Student: The target is a DUF4430 domain-containing protein from Methanotrichaceae.

Target sequence: MTAFVSINYGEDRIRHQKVQLASGATVLDALRASAEVVLATDEGACGHRGSMVTAIDGVARDIDRGWIFYIFERGDSGWRIPREMADGVEASDGMRIGWRLYNFRELGPMAAEGPLWSSRCASKVRTCSRLF

Starting nanobody, numbered sequentially: QVQLQESGGGLVQAGGSLRLSCAASGSNFNILLPGWYRQAPGKQRELVAAIFFPFFPYYANSVKGRFTISRDNAANTVYLQMNSLKPEDTAVYYCNVHEGDNVGDLKSYWGQGTQVTVSS

The predicted pose of the binder on its target:
């Protein structure tokens, strides 16, 4: 199946990639097919044990910023923030996945903005593949 | 219509503790992006703590290590445990929550506020 991954590193650095995935692959699998990923294996302070993404392509979270993701599937009216970690969300054919290094200090309309690059990547598989 | 009821504020001596609660009443909605804000007289409202999806807590530097945000989904309630309170923590504290599935369609709800006063 095919998924579309966009990675917004902040500072106007956005990368788009089309990826081929096996049946049953997760959103985390899609990210790992697109980029070098660092995971935390123990979320201690959050109380949730699992795979939190802490760096993508050497760009690491810090106290003010963290990696969050959004999904957009056929029939959705907009980007969604899933209630599971990326390793708990199954990818679907044609799914669009946006990763954003988000500044937590400014909680404003984060949910209203989405991954900031959604219109550039959302509708065109070939275009997303060429934006590198 | 969703209503938020904050409670647990009051007067406390420096070094003391309080636990704030924010209960959603009359609704069976999924709380998303819960947060606590505070506003001291003459200052802008500031973010104190929030839970990003699904379990990623965030804290302002001024409260990190002293405050803990948590939630109870069965009770549809968000908490703020405040320890080692300082006079600088004196403010009206507001609960903020969101509802919805889509980023562009999230609806924000605010509590009416609860006063916290920390005496030196």

Tutor: Every structure and binding outcome here is a prediction from modeled complexes, not a measurement.

Student: Take N30Q in CDR1 and N102Y in CDR3. The starting nanobody has no reliable pose, so neither asparagine has defined contacts. Is this variant a better binder?

Tutor: Yes, it is predicted to be far better, and becomes the reference. The backbone of Q30 hydrogen-bonds to target R83. Binder Y102 hydrogen-bonds to target D76 and lies against G78 and R80. A polar-tipped ring plausibly suits that charged loop, though either substitution could be responsible.

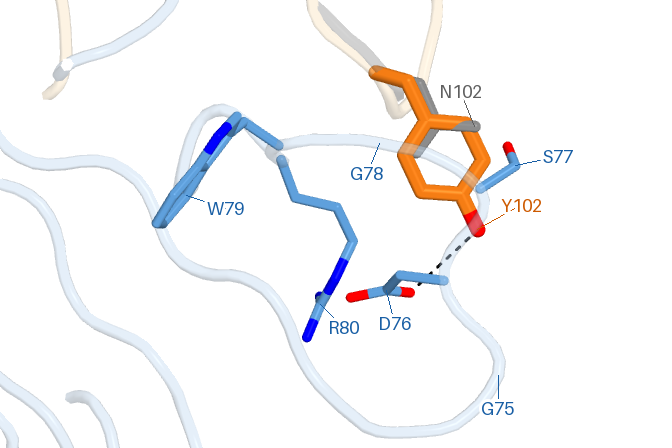
N102Y beside target D76, G78 and R80, with the old side chain gray, the new one orange and target residues blue. Each close-up shows one of several predicted models, with close polar atoms joined by dashes; the text follows the consensus of the predictions, so the two can differ.

Student: Next are F56Y, Y58I and G104D. Both CDR2 rings touch target F104, F56 also meets target M52, R61 and G66, and binder G104 bonds backbone to backbone with target A111. Does binding drop?

Tutor: No, predicted binding climbs, and all three carry forward. Y56 adds target W67, I58 retains target F104, and D104 only grazes the target. Broader packing at 56 may help, but the substitutions are not separated.

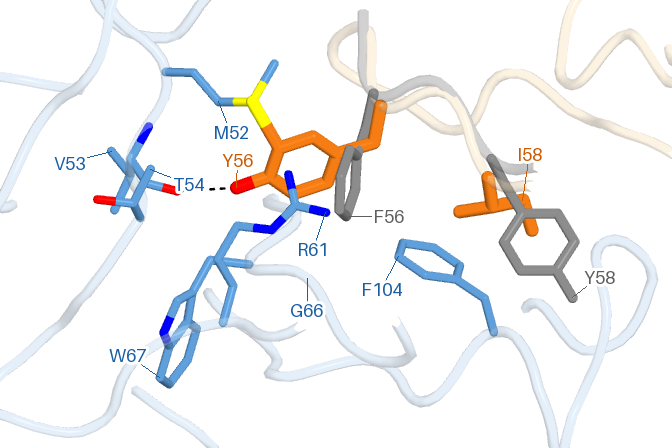
F56Y and Y58I with target M52, R61, G66, W67 and F104.

Student: F55 rests on target C46, H48, E84 and M85, while S108 has no steady contact. What affinity change is expected for F55Y with S108Q?

Tutor: None to speak of, so the reference stays. Y55 keeps target C46 and M85, and Q108 finds no partner. The added hydroxyl appears to offer nothing.

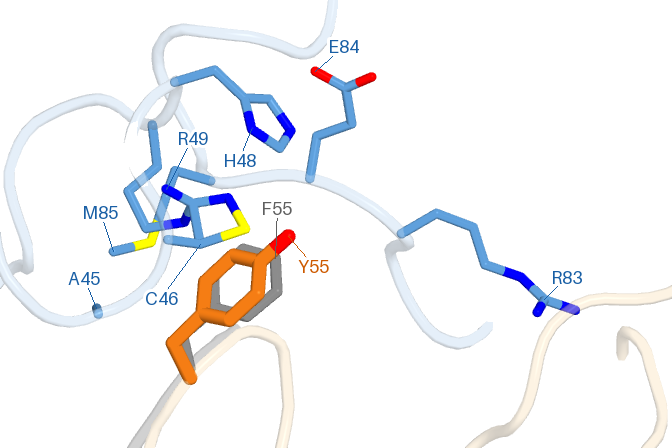
F55Y near target C46, H48, E84 and M85.

Student: H98 in CDR3 only brushes target M110. Does H98R make a better binder?

Tutor: No, a poorer one is predicted, and the reference stands. R98 packs against target M110 and hydrogen-bonds to the P109 and M110 backbone, while binder Q30 loses its backbone bond to target R83. These contacts do not clearly explain the decline.

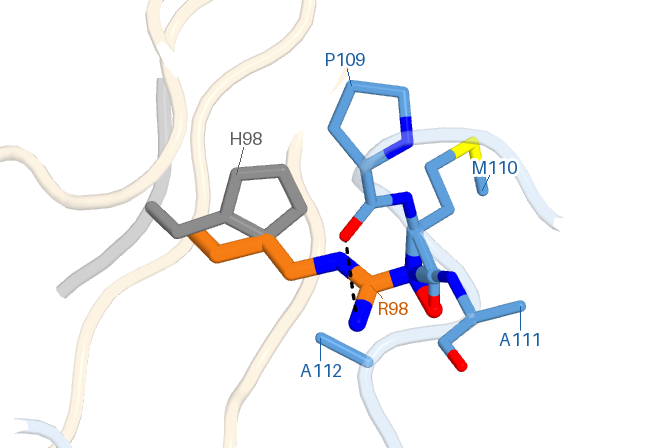
H98R beside target P109 and M110.

Student: Now H98R comes with L32V and D101V. L32 touches target R83, and D101 grazes target W79, R80 and I81. Does binding fall?

Tutor: No, it rises in the model, giving a new reference. V32 meets target I81, and R98 meets M110. V101 leans on target R80 and bonds backbone to backbone with I81, a strand-like pairing that valine's branched side chain may favor. Since H98R alone hurts, the gain probably needs one or both valines.

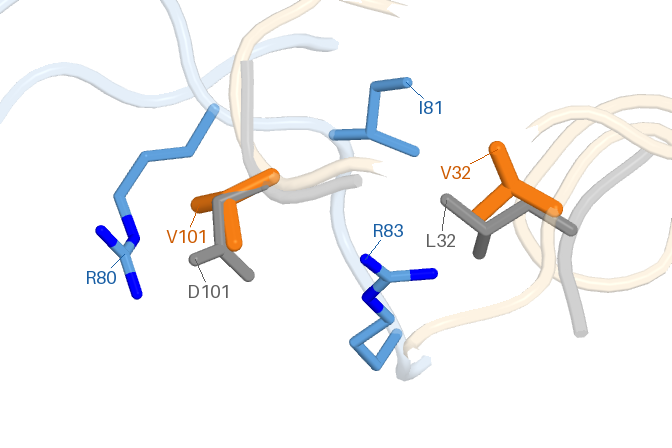
D101V and L32V with target R80, I81 and R83.

Student: P54 contacts target P82 through M85, G100's backbone bonds to target R83, and binder Y102 holds the D76 loop. What is expected from P54K, G100S and Y102F?

Tutor: A large decrease, with no reliable pose, so none is kept. Proline's rigidity, glycine's flexibility and tyrosine's hydroxyl all disappear together, and any could matter.

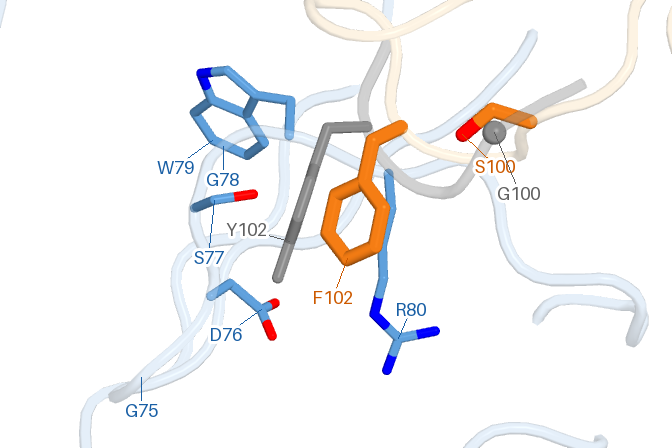
Y102F and G100S, with target D76, G78 and R80.

Student: Q30 hydrogen-bonds to target R83, V32 touches I81, and F55 touches H48, E84 and M85. Do Q30S, V32W and F55Y improve the binder?

Tutor: No, it is predicted to be poorer, and is set aside. S30 lacks the hydrogen bond, Y55 loses target E84, and W32 reaches P82. The pose moves, taking binder F53 off target I68 and Y70, perhaps because tryptophan crowds the site.

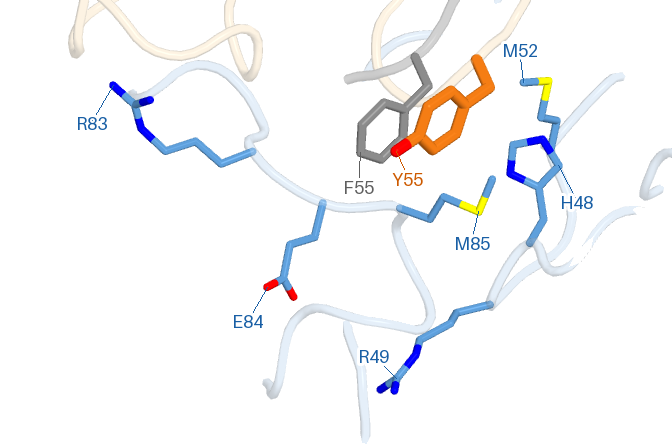
F55Y near target H48, E84 and M85.

Student: F52 sits against the target's I68, Y102 and F104, and P57 has no lasting contact. Does binding drop with F52Y and P57T?

Tutor: Yes, modeled binding drops, leaving the reference unchanged. Y52 keeps target F104 but trades the other two for P109, and T57 touches target A45. Binder V101 loses its backbone pairing. A hydroxyl may fit that hydrophobic patch poorly, or the loop may miss its proline.

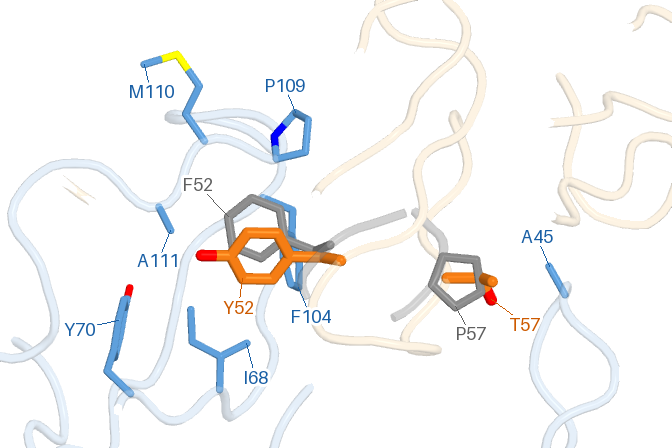
F52Y and P57T with target A45, I68, F104 and P109.

Student: What affinity change is expected for V32Y, F55Q and Y102I? The old residues touch target I81, the H48 and M85 patch, and the D76 loop, respectively.

Tutor: A large decrease, so the reference holds. The binder shifts. Y32 still touches target I81, but Q55 merely skims H48, and I102 keeps only G78. Losing two aromatic surfaces is a likely cause.

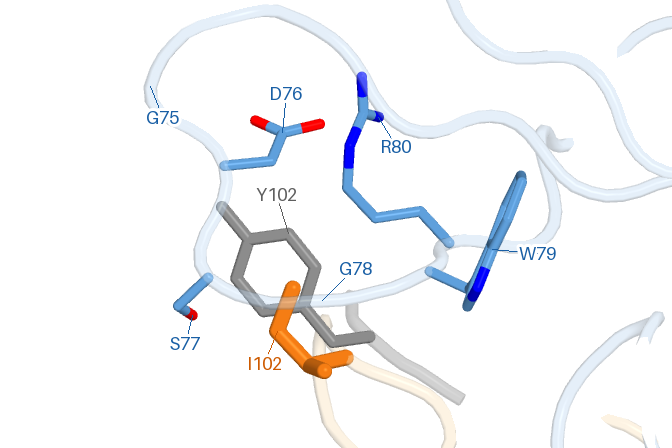
Y102I beside target D76, G78 and R80.

Student: Y56 now touches target M52, and binder Y102 holds the D76 loop. V103 pairs with the backbone of target W79 and contacts Y70, I81, A112 and E113. Is the Y56V, Y102H and V103N variant better?

Tutor: No, it is predicted to be far poorer, with no dependable pose, and is discarded. Polar asparagine may suit valine's partly hydrophobic surroundings badly, though two tyrosines also go.

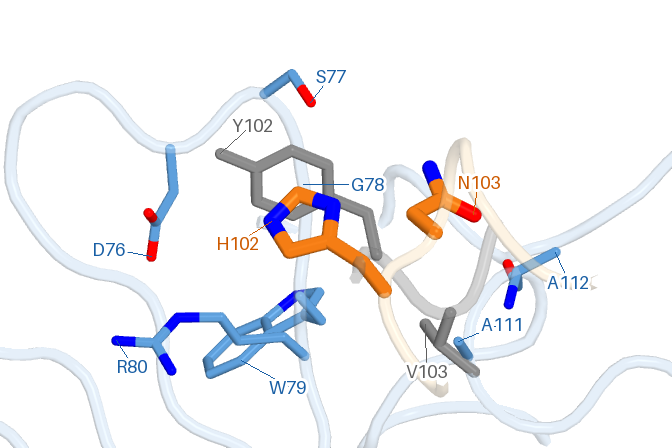
Y102H and V103N with target D76, W79, R80 and A112.

Student: Consider F52L, F53W and Y56F. F52 contacts the patch around target F104, F53 contacts target I68, Y70, I81 and P82, and Y56 contacts M52. Does binding weaken?

Tutor: Yes, the prediction is weaker, and the reference remains. L52 and W53 keep the old partners, W53 bonds to target F69's backbone, and F56 touches more residues. Binder P54, V103 and W110 each lose a contact, but there is no clear explanation.

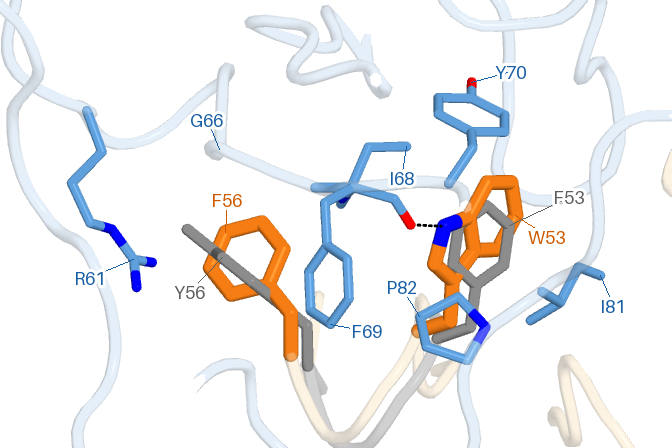
F53W and Y56F with target R61, G66, I68, F69, Y70, I81 and P82.

Student: Q30 bonds to target R83, F53 occupies the I68 and I81 patch, and N96 grazes target M110. What is expected of Q30M, F53Y and N96M?

Tutor: A decrease, so none carries forward. M30 touches target R83 without hydrogen bonding, and M96 rests on M110. Y53 bonds to target E84's backbone but leaves Y70. As with Q30S, the missing bond to R83 may contribute.

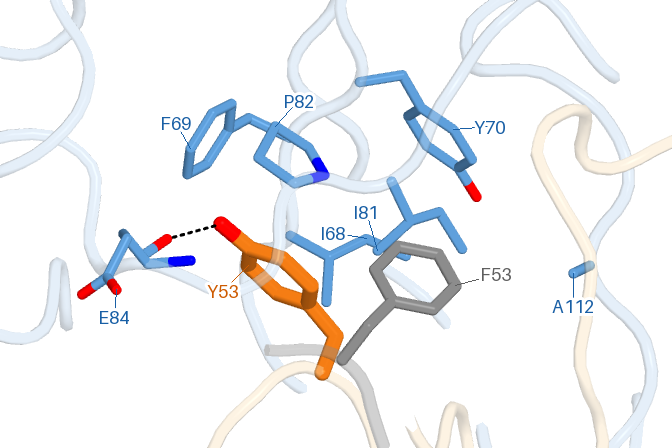
F53Y among target I68, F69, Y70, I81, P82 and E84.

Student: F29 in CDR1 has no steady target contact. Does F29T give a better binder?

Tutor: Yes, it is predicted to be better, and becomes the reference. T29's backbone bonds to target R83. The pose shifts, bringing binder Y37, F52 and F53 onto target A112, L107 and L116, respectively, while some other contacts lapse. Removing an unengaged ring may let the loop settle differently.

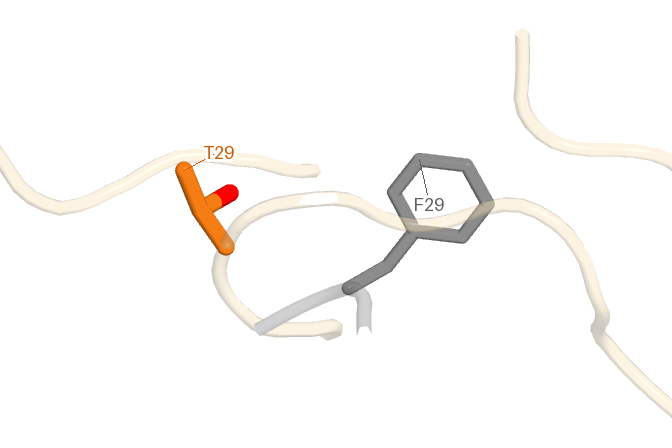
F29T with the old binder overlaid on the new pose, and no target residue near enough to draw.

Student: P34 has no stable contact. F53 now touches target I68, I81, P82, L116 and W117, and F55 touches C46, H48, E84 and M85. Does binding drop with P34M, F53L and F55Y?

Tutor: Yes, sharply in the prediction, so the reference stays. M34 finds no partner, L53 only skims target P82 and R83, and Y55 keeps just H48. Binder R98 loses bonds to the target backbone. Leucine probably cannot fill the ring's space, although the other substitutions may contribute.

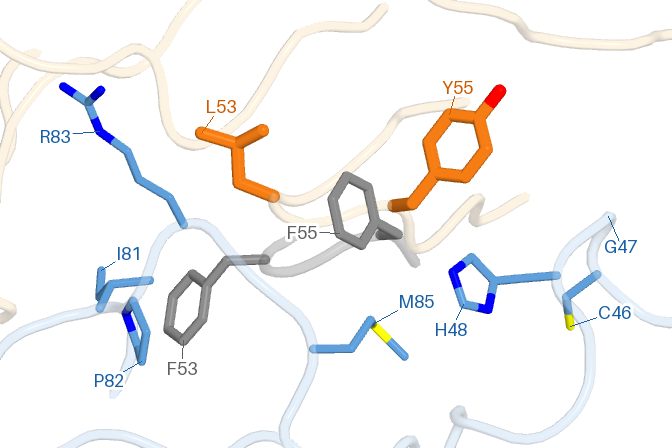
F55Y and F53L with target C46, H48, I81, P82, R83 and M85.

Student: Y56 packs against target M52, R61, G66, W67, I68 and F104, and bonds to the V53 and W67 backbone. N96 touches target A112. What change is expected for Y56W with N96I?

Tutor: A large decrease, and neither is kept. W56 loses target I68 and the V53 bond, while I96 has no steady contact. Tyrosine's size and hydroxyl seem to match this site better, though its effect is not isolated.

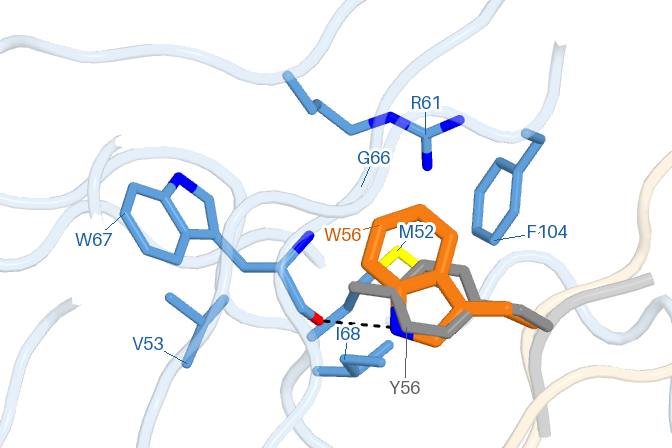
Y56W among target M52, V53, R61, G66, W67, I68 and F104.

Student: L33 rests on target L116, and P54 on target M85. Do L33F and P54A make a better binder?

Tutor: No, the model gives a poorer one. The pose changes, with F33 moving to target I81 and M110, and A54 barely reaching C46 and R83. Binder F52 loses target I68, and F53 loses L116. Added bulk or a looser CDR2 may disturb the hydrophobic cluster.

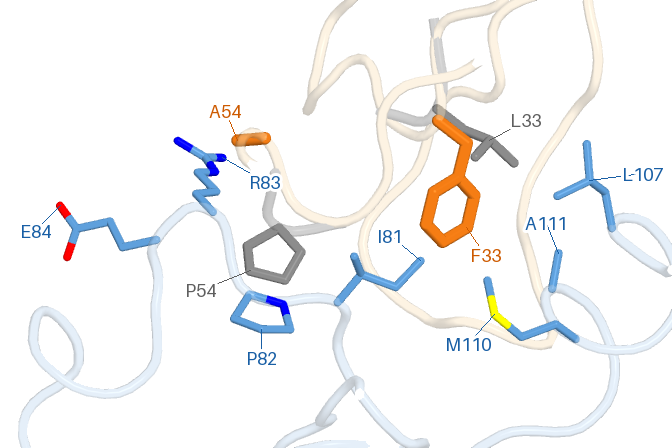
L33F and P54A with target I81, R83 and M110.

Student: Which design is best overall?

Tutor: The F29T reference, which also carries N30Q, L32V, F56Y, Y58I, H98R, D101V, N102Y and G104D. It has a confident modeled interface and is predicted to bind far better than the start.

Final sequence: QVQLQESGGGLVQAGGSLRLSCAASGSNTQIVLPGWYRQAPGKQRELVAAIFFPFYPIYANSVKGRFTISRDNAANTVYLQMNSLKPEDTAVYYCNVREGVYVDDLKSYWGQGTQVTVSS

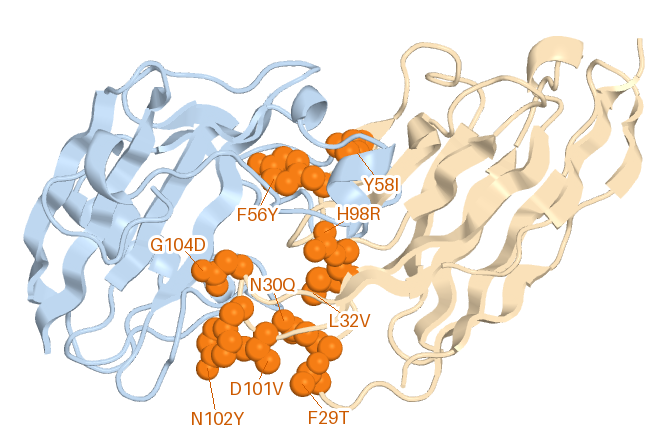
The whole final complex, with the target pale blue, the binder pale orange and side chains differing from the start as orange spheres.

Student: What does this target want from a binder?

Tutor: The predictions favor an aromatic CDR2. Binder F52 and F53 cover the hydrophobic surface around target I68, I81 and F104, F55 lies against H48 and M85, and Y56 combines packing with bonds to the target backbone.

In CDR3, they favor valines at 101 and 103 pairing with the backbone of target I81 and W79, and tyrosine at 102 against the D76 loop. R98 bonds to the backbone around target A112, but is unfavorable when introduced alone. In CDR1, they favor small T29 and hydrogen-bonding Q30 by target R83, with modest aliphatic side chains at 32 and 33.

They disfavor rings at binder 32 or 33, replacing the prolines at 54 or 57, a polar residue at 103, and swapping out the key aromatics, even conservatively, although Y55 is tolerated in one variant. Those warnings come from combined substitutions, so each is tentative.